Researcher: The target is a PE domain-containing protein from an unclassified Nocardioides, possibly just one domain of it: MKMAGPESGYDLGVDLSRLWWAGKYHIGETVVGHMEAAANNVPSEAGDLYRSGGWGAPDGANGPAAAIESYASKLHTMLVTNARNFREVGEALVLVANDYAATDQAARDELNNRKKQIQQVEGH

The starting nanobody, numbered sequentially like the target, is: DVQLQESGGGLVQAGGSLRLSCAASGSTFSLYLQGWWRQAPGKEREFVARIYYNGNTYLADSVKGRFTISIDSAENTLALQMNRLKPEDTAVYYCFAFNEYQYWGQGTQVTVSS

This is the structural model for those sequences.
Amino acid sequence: MKMAGPESGYDLGVDLSRLWWAGKYHIGETVVGHMEAAANNVPSEAGDLYRSGGWGAPDGANGPAAAIESYASKLHTMLVTNARNFREVGEALVLVANDYAATDQAARDELNNRKKQIQQVEGH
Amino acid sequence: DVQLQESGGGLVQAGGSLRLSCAASGSTFSLYLQGWWRQAPGKEREFVARIYYNGNTYLADSVKGRFTISIDSAENTLALQMNRLKPEDTAVYYCFAFNEYQYWGQGTQVTVSS
């Protein structure tokens, strides 16, 4: 990507608008929202779904039901943690887009136009 | 990259019901929100309802309690269930969708006779 005079400023504004949207909405809302929904779908009683003591297997603190519950708990934690990390990435992209746009009026104008488009759709 | 096609419009008597549908094709995974606007003859286009990617919905005060918006994710279609229709609901209804771009359908006529 090349940057040059005022025509580059408009093209930079388009690129920053895509970055801002990616950070604010695609990652920060949609991707994070899907990860949070997946975390909520992890069974909270996964160990109870496994037949304990069957086939002579031990069941207790270290048995198959406990291991399954431990994996479900770790999966839930990983999804929640990843959702938080992606939210922070999204916030960082928004900051980068805003910071770069602050020093180039054509880029800032284009980014602000895109922000206004969502405001108009939502009736602010 | 998203194309919208409305269906389900028509003529109905006051007090009746209609269900509008909007089929979305193309890159629909990235849509942040979808919804319906309407335009009566000689009037400006007015908001009717919208639904966000997470299922949150908003309806205009004039249609609350009568209209319901929903998405059938299996068929990737947006629906507007319109009950207890009134003559003032007569308009062209437009499907819209939004991400970093705005997408509009061609419109479908709803006419409510008294």

Modeller: Every structure and binding effect here is a computed prediction, and nothing is measured.

Researcher: What happens with Tyr32Phe/Tyr53His/Glu100Leu in the nanobody?

Modeller: It ranks worse than the start. Originally, Tyr32 in CDR1 lies against the target's Trp21, Tyr25, Glu29 and Ile118. Tyr53 in CDR2 hydrogen-bonds to the target's Glu29, and Glu100 in CDR3 rests on the target's Trp21. The variant has no reliable placement, so no single swap can be blamed.

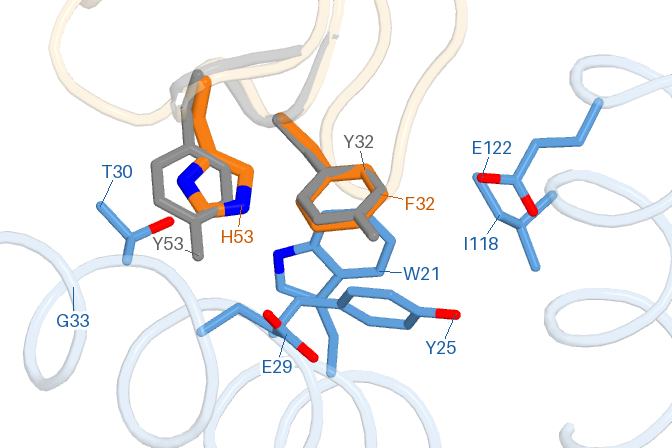
Tyr32Phe/Tyr53His laid onto the earlier pose near the target's Trp21, Tyr25 and Glu29, with old side chains gray, new ones orange and target residues blue. Only one of the repeated predictions is pictured each time, with dashes for its possible hydrogen bonds; the text follows the consensus of the predictions, so the two can differ.

Researcher: And Phe29Trp/Arg50Asn/Tyr53Asn?

Modeller: This also ranks lower than the start. The nanobody's Phe29 normally touches the target's His26, and its Arg50 the target's Glu122. Shortening residues 50 and 53 could leave them out of reach of their partners, but the binding arrangement is too uncertain to tell.

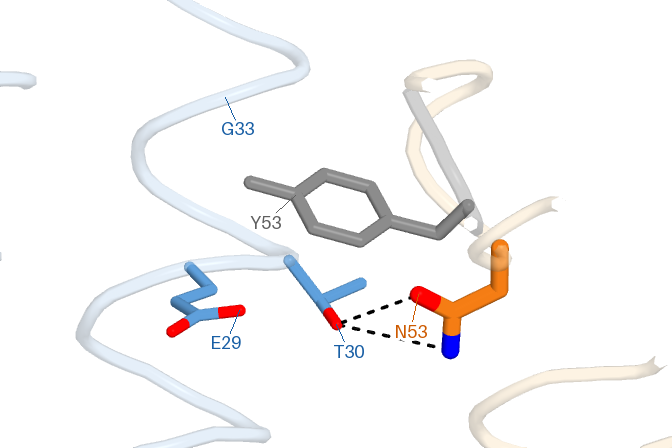
Tyr53Asn near the target's Glu29 and Thr30.

Researcher: What does Asn99Asp do in CDR3?

Modeller: Predicted affinity is about the same. Asn99 rests on the target's Trp21, while aspartate also hydrogen-bonds to the target's Trp21 and His26. The cost of pulling a charge out of water may offset those bonds. The start remains the current lead.

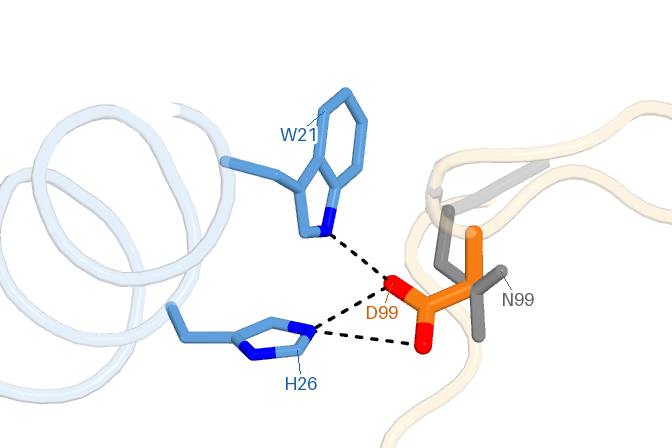
Asn99Asp beside the target's Trp21 and His26.

Researcher: Next door, how does Glu100Pro fare?

Modeller: It ranks higher and becomes the current lead. Glutamate lies against the target's Trp21. Proline contacts both Trp21 and Arg18 there, and its backbone hydrogen-bonds to the target's Arg114. Its compact ring plausibly suits the flat tryptophan surface and steadies the loop.

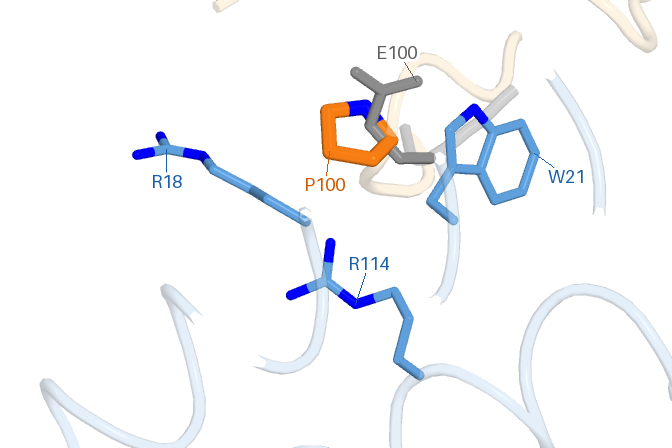
Glu100Pro with the target's Arg18, Trp21 and Arg114.

Researcher: What about Tyr101Gly?

Modeller: The modelled interaction gets much weaker. In the current lead, Tyr101 leans on the target's Arg114, and with glycine the complex has no dependable arrangement. Removing the side chain probably both sacrifices that contact and loosens CDR3.

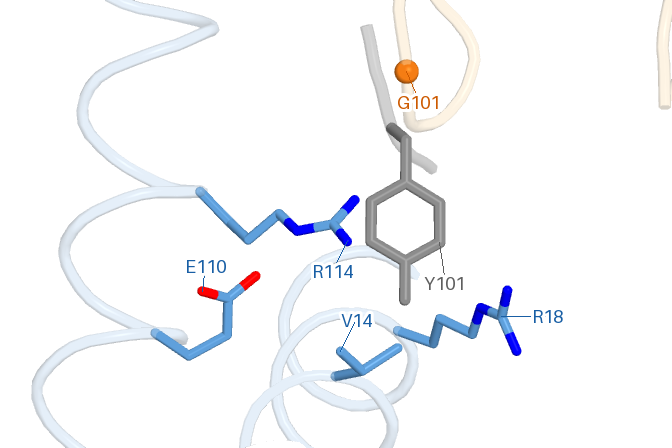
Tyr101Gly near the target's Arg18, Glu110 and Arg114.

Researcher: Over in CDR2, what comes of Tyr52Lys?

Modeller: It ranks far worse. Tyr52 sits against the target's Glu122 and hydrogen-bonds to it. Lysine might seem a natural partner for glutamate, yet this variant cannot be placed with confidence. Matching charges is evidently not enough in these surroundings.

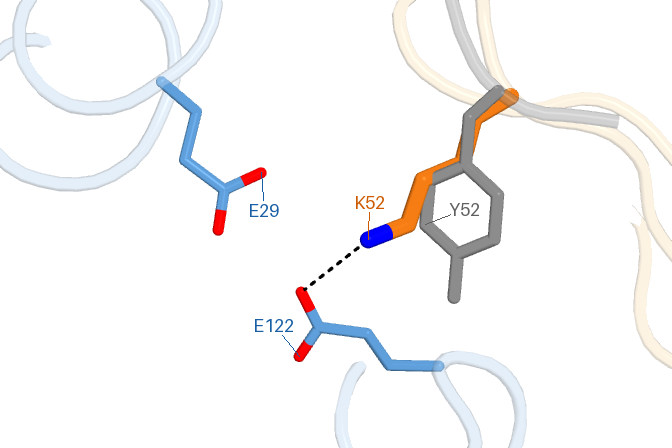
Tyr52Lys near the target's Glu29 and Glu122.

Researcher: How does Phe98Gln/Asn99Asp/Tyr101Asp compare with the current lead?

Modeller: Predicted affinity is higher, and all three swaps carry forward. Gln98 keeps phenylalanine's contacts with the target's Trp21 and Ile118 but gives up Gln117 and Val121. Asp99 hydrogen-bonds to the target's Trp21 and His26, where asparagine only grazes Trp21. Asp101 replaces tyrosine's packing with salt bridges to the target's Arg18 and Arg114. An acidic loop seems to suit this basic patch, though the step cannot apportion credit.

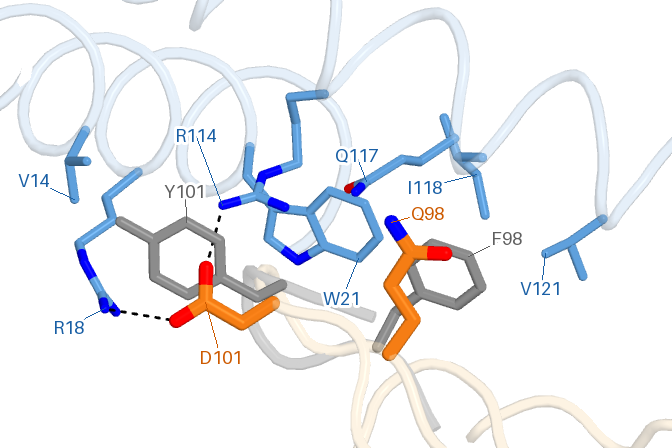
Phe98Gln/Tyr101Asp among the target's Arg18, Trp21, Arg114 and Ile118.

Researcher: What is the effect of Tyr32Ile?

Modeller: The design ranks much lower. Isoleucine keeps tyrosine's contacts with the target's Trp21 and Tyr25 and adds His26, but it cannot hydrogen-bond to the target's Glu29. The nanobody's Tyr53 also loses its bond to that glutamate's backbone. This design appears to depend on those links to Glu29.

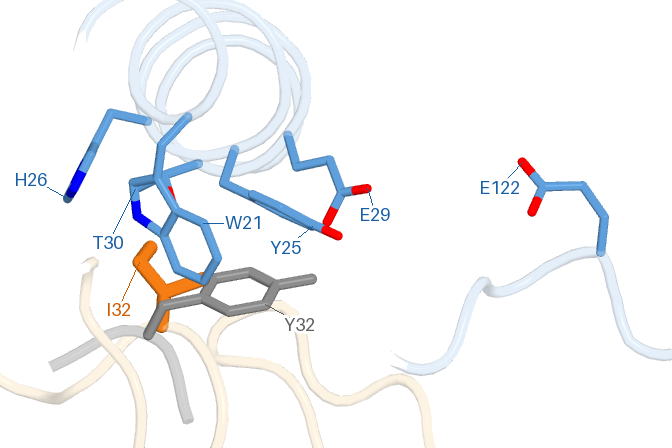
Tyr32Ile near the target's Trp21, Tyr25, His26 and Glu29.

Researcher: Suppose position 101 reverts, with Asp101Tyr?

Modeller: Predicted affinity is lower. Tyrosine lies on the target's Arg114 and hydrogen-bonds to its Glu110, but the salt bridges to Arg18 and Arg114 disappear, as do the nanobody's Pro100 contacts with those arginines. This isolates position 101 and suggests that its negative charge helps, so Asp101 stays.

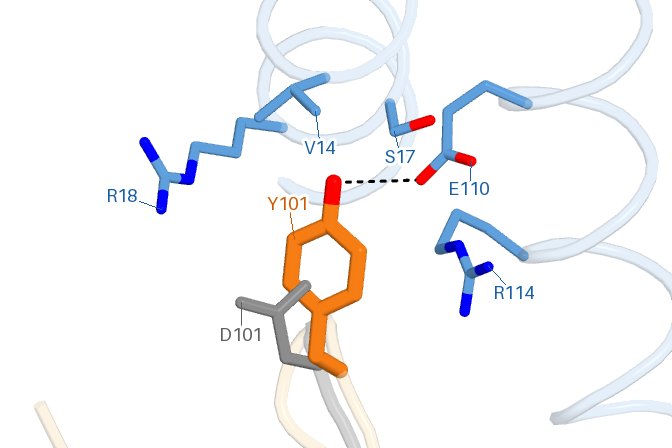
Asp101Tyr with the target's Arg18, Glu110 and Arg114.

Researcher: And Arg50Gly/Tyr52Lys/Tyr53Ile, all in CDR2?

Modeller: The modelled interaction gets stronger, making this the current lead. Arg50's hydrogen bonds to the target's backbone at Val121, Glu122 and His124 go, as do Tyr53's contacts with the target's Glu29 and Thr30. Neither replacement holds a lasting contact. The nanobody shifts, however, and Lys52 forms salt bridges with both Glu29 and Glu122 of the target, where tyrosine engages only Glu122. Removing the nearby arginine may give lysine room and reduce repulsion, but CDR3 also differs from when Tyr52Lys stood alone.

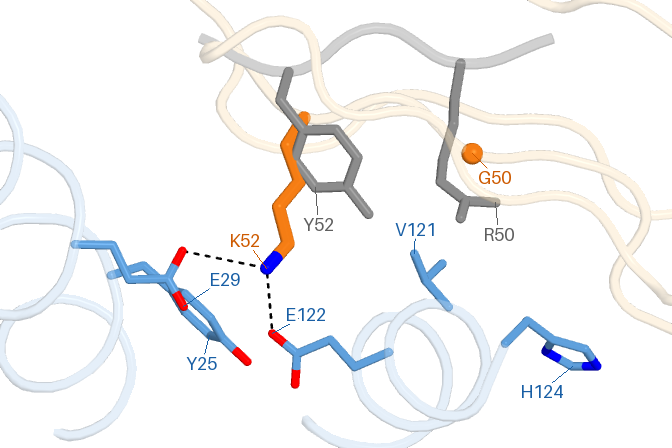
Arg50Gly/Tyr52Lys near the target's Glu29, Val121, Glu122 and His124.

Researcher: Where does Tyr32Gly/Lys52Tyr/Asp101Leu land?

Modeller: It ranks far lower, with no trustworthy pose. The swaps remove the ring lying against the target's Trp21, Tyr25 and Ile118, along with the charges paired with its glutamates and arginines. Any of these losses could matter.

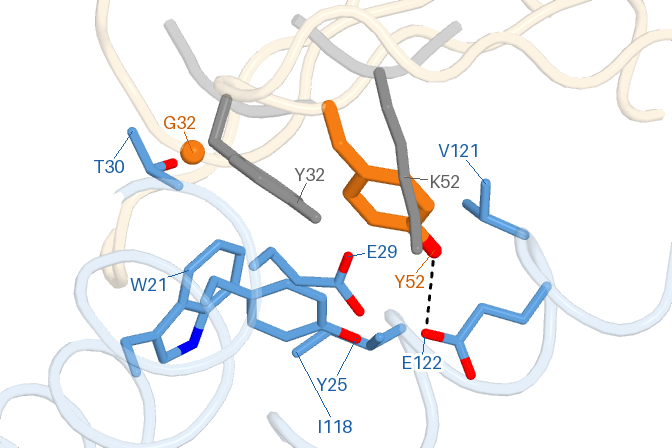
Tyr32Gly/Lys52Tyr near the target's Trp21, Tyr25, Glu29 and Glu122.

Researcher: What if Ile53Tyr restores that tyrosine alone?

Modeller: The ranking is essentially unchanged. Tyrosine reaches the target's Thr30, whereas isoleucine has no steady partner, but the nanobody loses the salt bridges from Lys52 to the target's Glu29 and from Asp101 to its Arg114. Isoleucine stays, though it seems unlikely to account for the CDR2 gain.

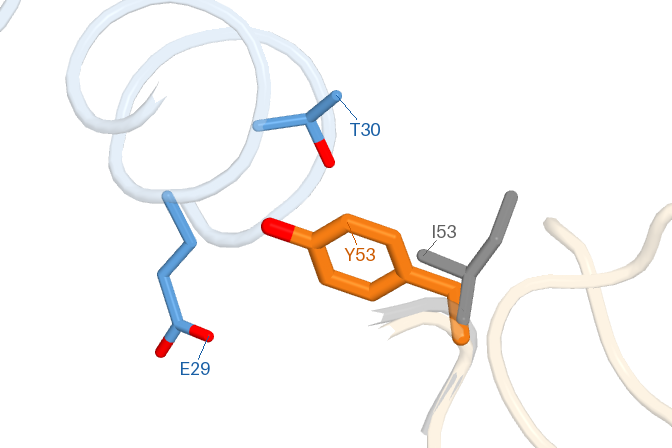
Ile53Tyr beside the target's Glu29 and Thr30.

Researcher: How about Leu33Pro/Tyr58Lys/Pro100Ala?

Modeller: That combination ranks worse. Pro33 keeps leucine's contacts with the target's Ile118 and Val121 and adds Glu122. Lys58 still touches the target's Val121 and gains a hydrogen bond to its Gln120 backbone. But Ala100 lacks proline's contact with the target's Trp21, and the nanobody moves, so Tyr32 loses the target's Tyr25, Glu29 and Ile118. The losses apparently outweigh the additions.

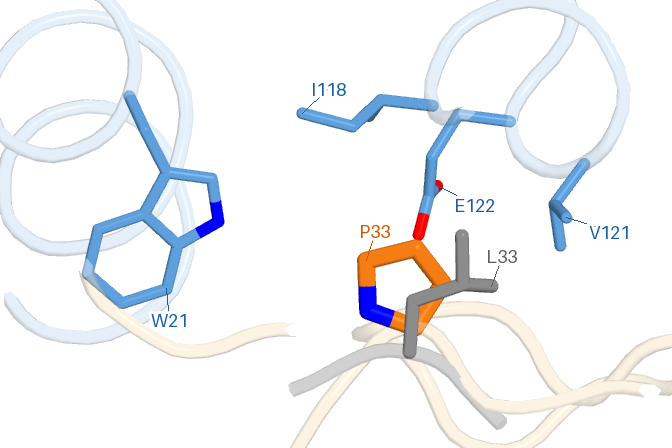
Leu33Pro near the target's Ile118, Val121 and Glu122.

Researcher: And Leu33Met/Lys52Tyr/Ile53Thr?

Modeller: Predicted affinity is much lower. Met33 retains the target's Val121 but loses Ile118, and Thr53 only brushes its Thr30. Tyr52 lies against the target's Ile118 and Glu122 but cannot replace lysine's salt bridges. Losing that charge is a plausible cause, although the swaps are not separated.

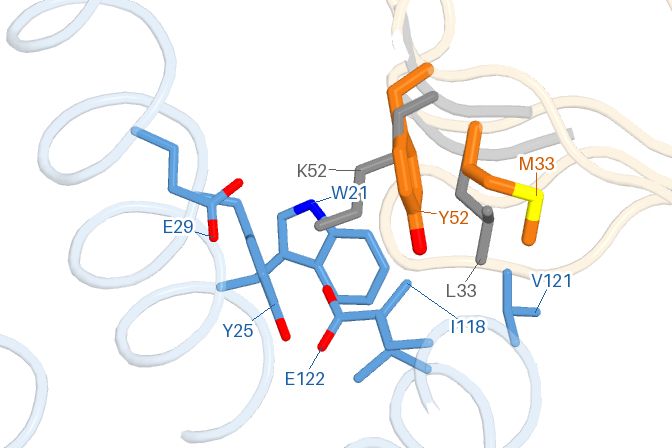
Leu33Met/Lys52Tyr near the target's Glu29, Ile118, Val121 and Glu122.

Researcher: What does Tyr58Leu do on its own?

Modeller: It ranks far worse. Both side chains touch the target's Val121, so the local contact explains little. Elsewhere, the nanobody's Tyr32 loses the target's Ile118, and its Trp37 and Gln102 lose hydrogen bonds to the target's Gln120 and Arg114 backbone, respectively. The aromatic ring may help seat the nanobody along that helix.

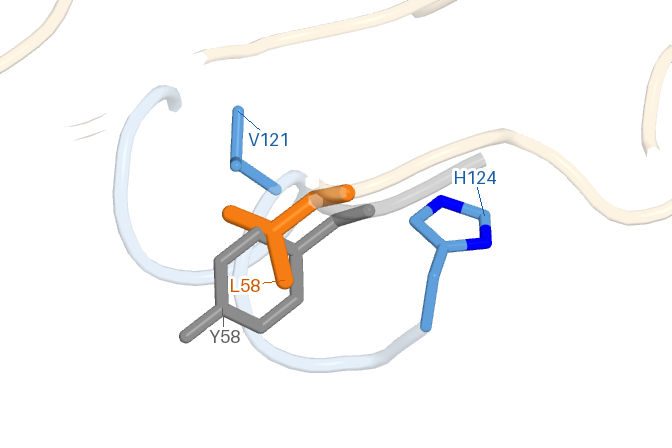
Tyr58Leu near the target's Val121 and His124.

Researcher: What about Lys52Leu/Gln98Met/Pro100Glu?

Modeller: The modelled interaction gets far weaker, and no convincing pose emerges. Leucine cannot form Lys52's salt bridges, and methionine lacks the amide with which Gln98 can bond to the target's Arg114 backbone. Glutamate also displaces the proline resting on the target's Arg18 and Trp21. Their separate costs are unknown.

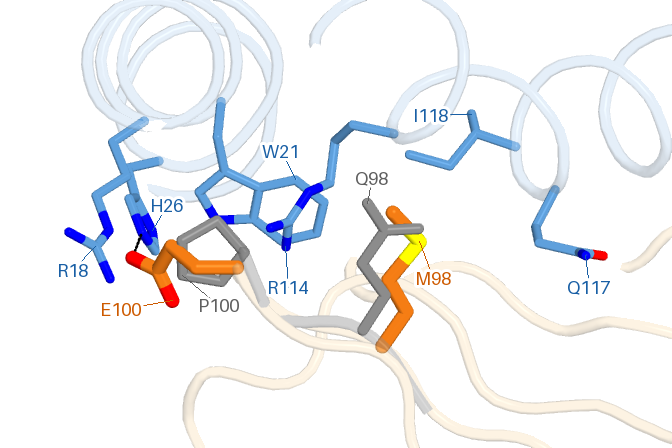
Gln98Met/Pro100Glu near the target's Arg18, Trp21 and Arg114.

Researcher: How does Tyr32Ile fare in the current lead?

Modeller: Here it ranks better and is kept. As before, isoleucine contacts the target's Trp21, Tyr25 and His26 and gives up the hydrogen bond to its Glu29. It also loses the target's Ile118. Now, though, the nanobody's Lys52 pairs with that glutamate and comes to rest on the target's Tyr25. Lysine may make the tyrosine's bond dispensable, which would explain why the same swap has opposite outcomes.

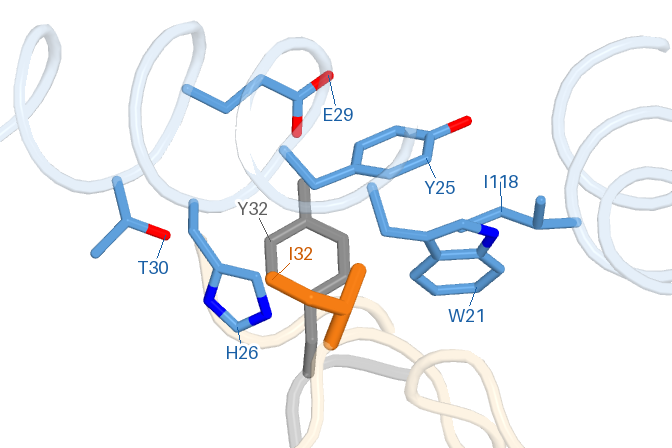
Tyr32Ile with the target's Trp21, Tyr25, His26 and Glu29.

Researcher: Which design is best overall?

Modeller: This last one, which ranks far higher than the start and has a confidently predicted interface. It carries Tyr32Ile/Arg50Gly/Tyr52Lys/Tyr53Ile/Phe98Gln/Asn99Asp/Glu100Pro/Tyr101Asp, giving: DVQLQESGGGLVQAGGSLRLSCAASGSTFSLILQGWWRQAPGKEREFVAGIKINGNTYLADSVKGRFTISIDSAENTLALQMNRLKPEDTAVYYCFAQDPDQYWGQGTQVTVSS

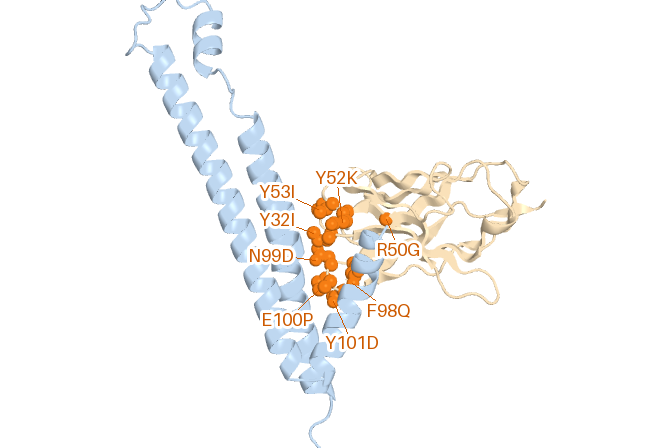
The whole final complex, with the target pale blue, the nanobody pale orange and side chains that differ from the start as orange spheres.

Researcher: So what does this target want from a binder?

Modeller: The predictions favor nonpolar packing on its helices, flanked by matched charges. The nanobody's Ile32 and Pro100 cover the target's Trp21 region. Leu33, Tyr58 and the framework residues Trp37 and Phe47 gather around the target's Val121, with tyrosine preferred to leucine at 58.

For the target's Arg18 and Arg114 patch, they favor aspartate at nanobody position 101. Nearby, Gln98 bonds to the target's Arg114 backbone and Asp99 to its His26, though neither shows a benefit alone. For the target's Glu29 and Glu122, they favor lysine at 52, in a design that also has Gly50 and the acidic CDR3. Position 53 then accepts either isoleucine or tyrosine.

They argue against glycine at 101, against stripping out the paired charges, and against removing Tyr32's bond to the target's Glu29 before Lys52 is there to engage it. Both Lys52 and Ile32 rank far worse in earlier backgrounds, so each needs judging together with its neighbors.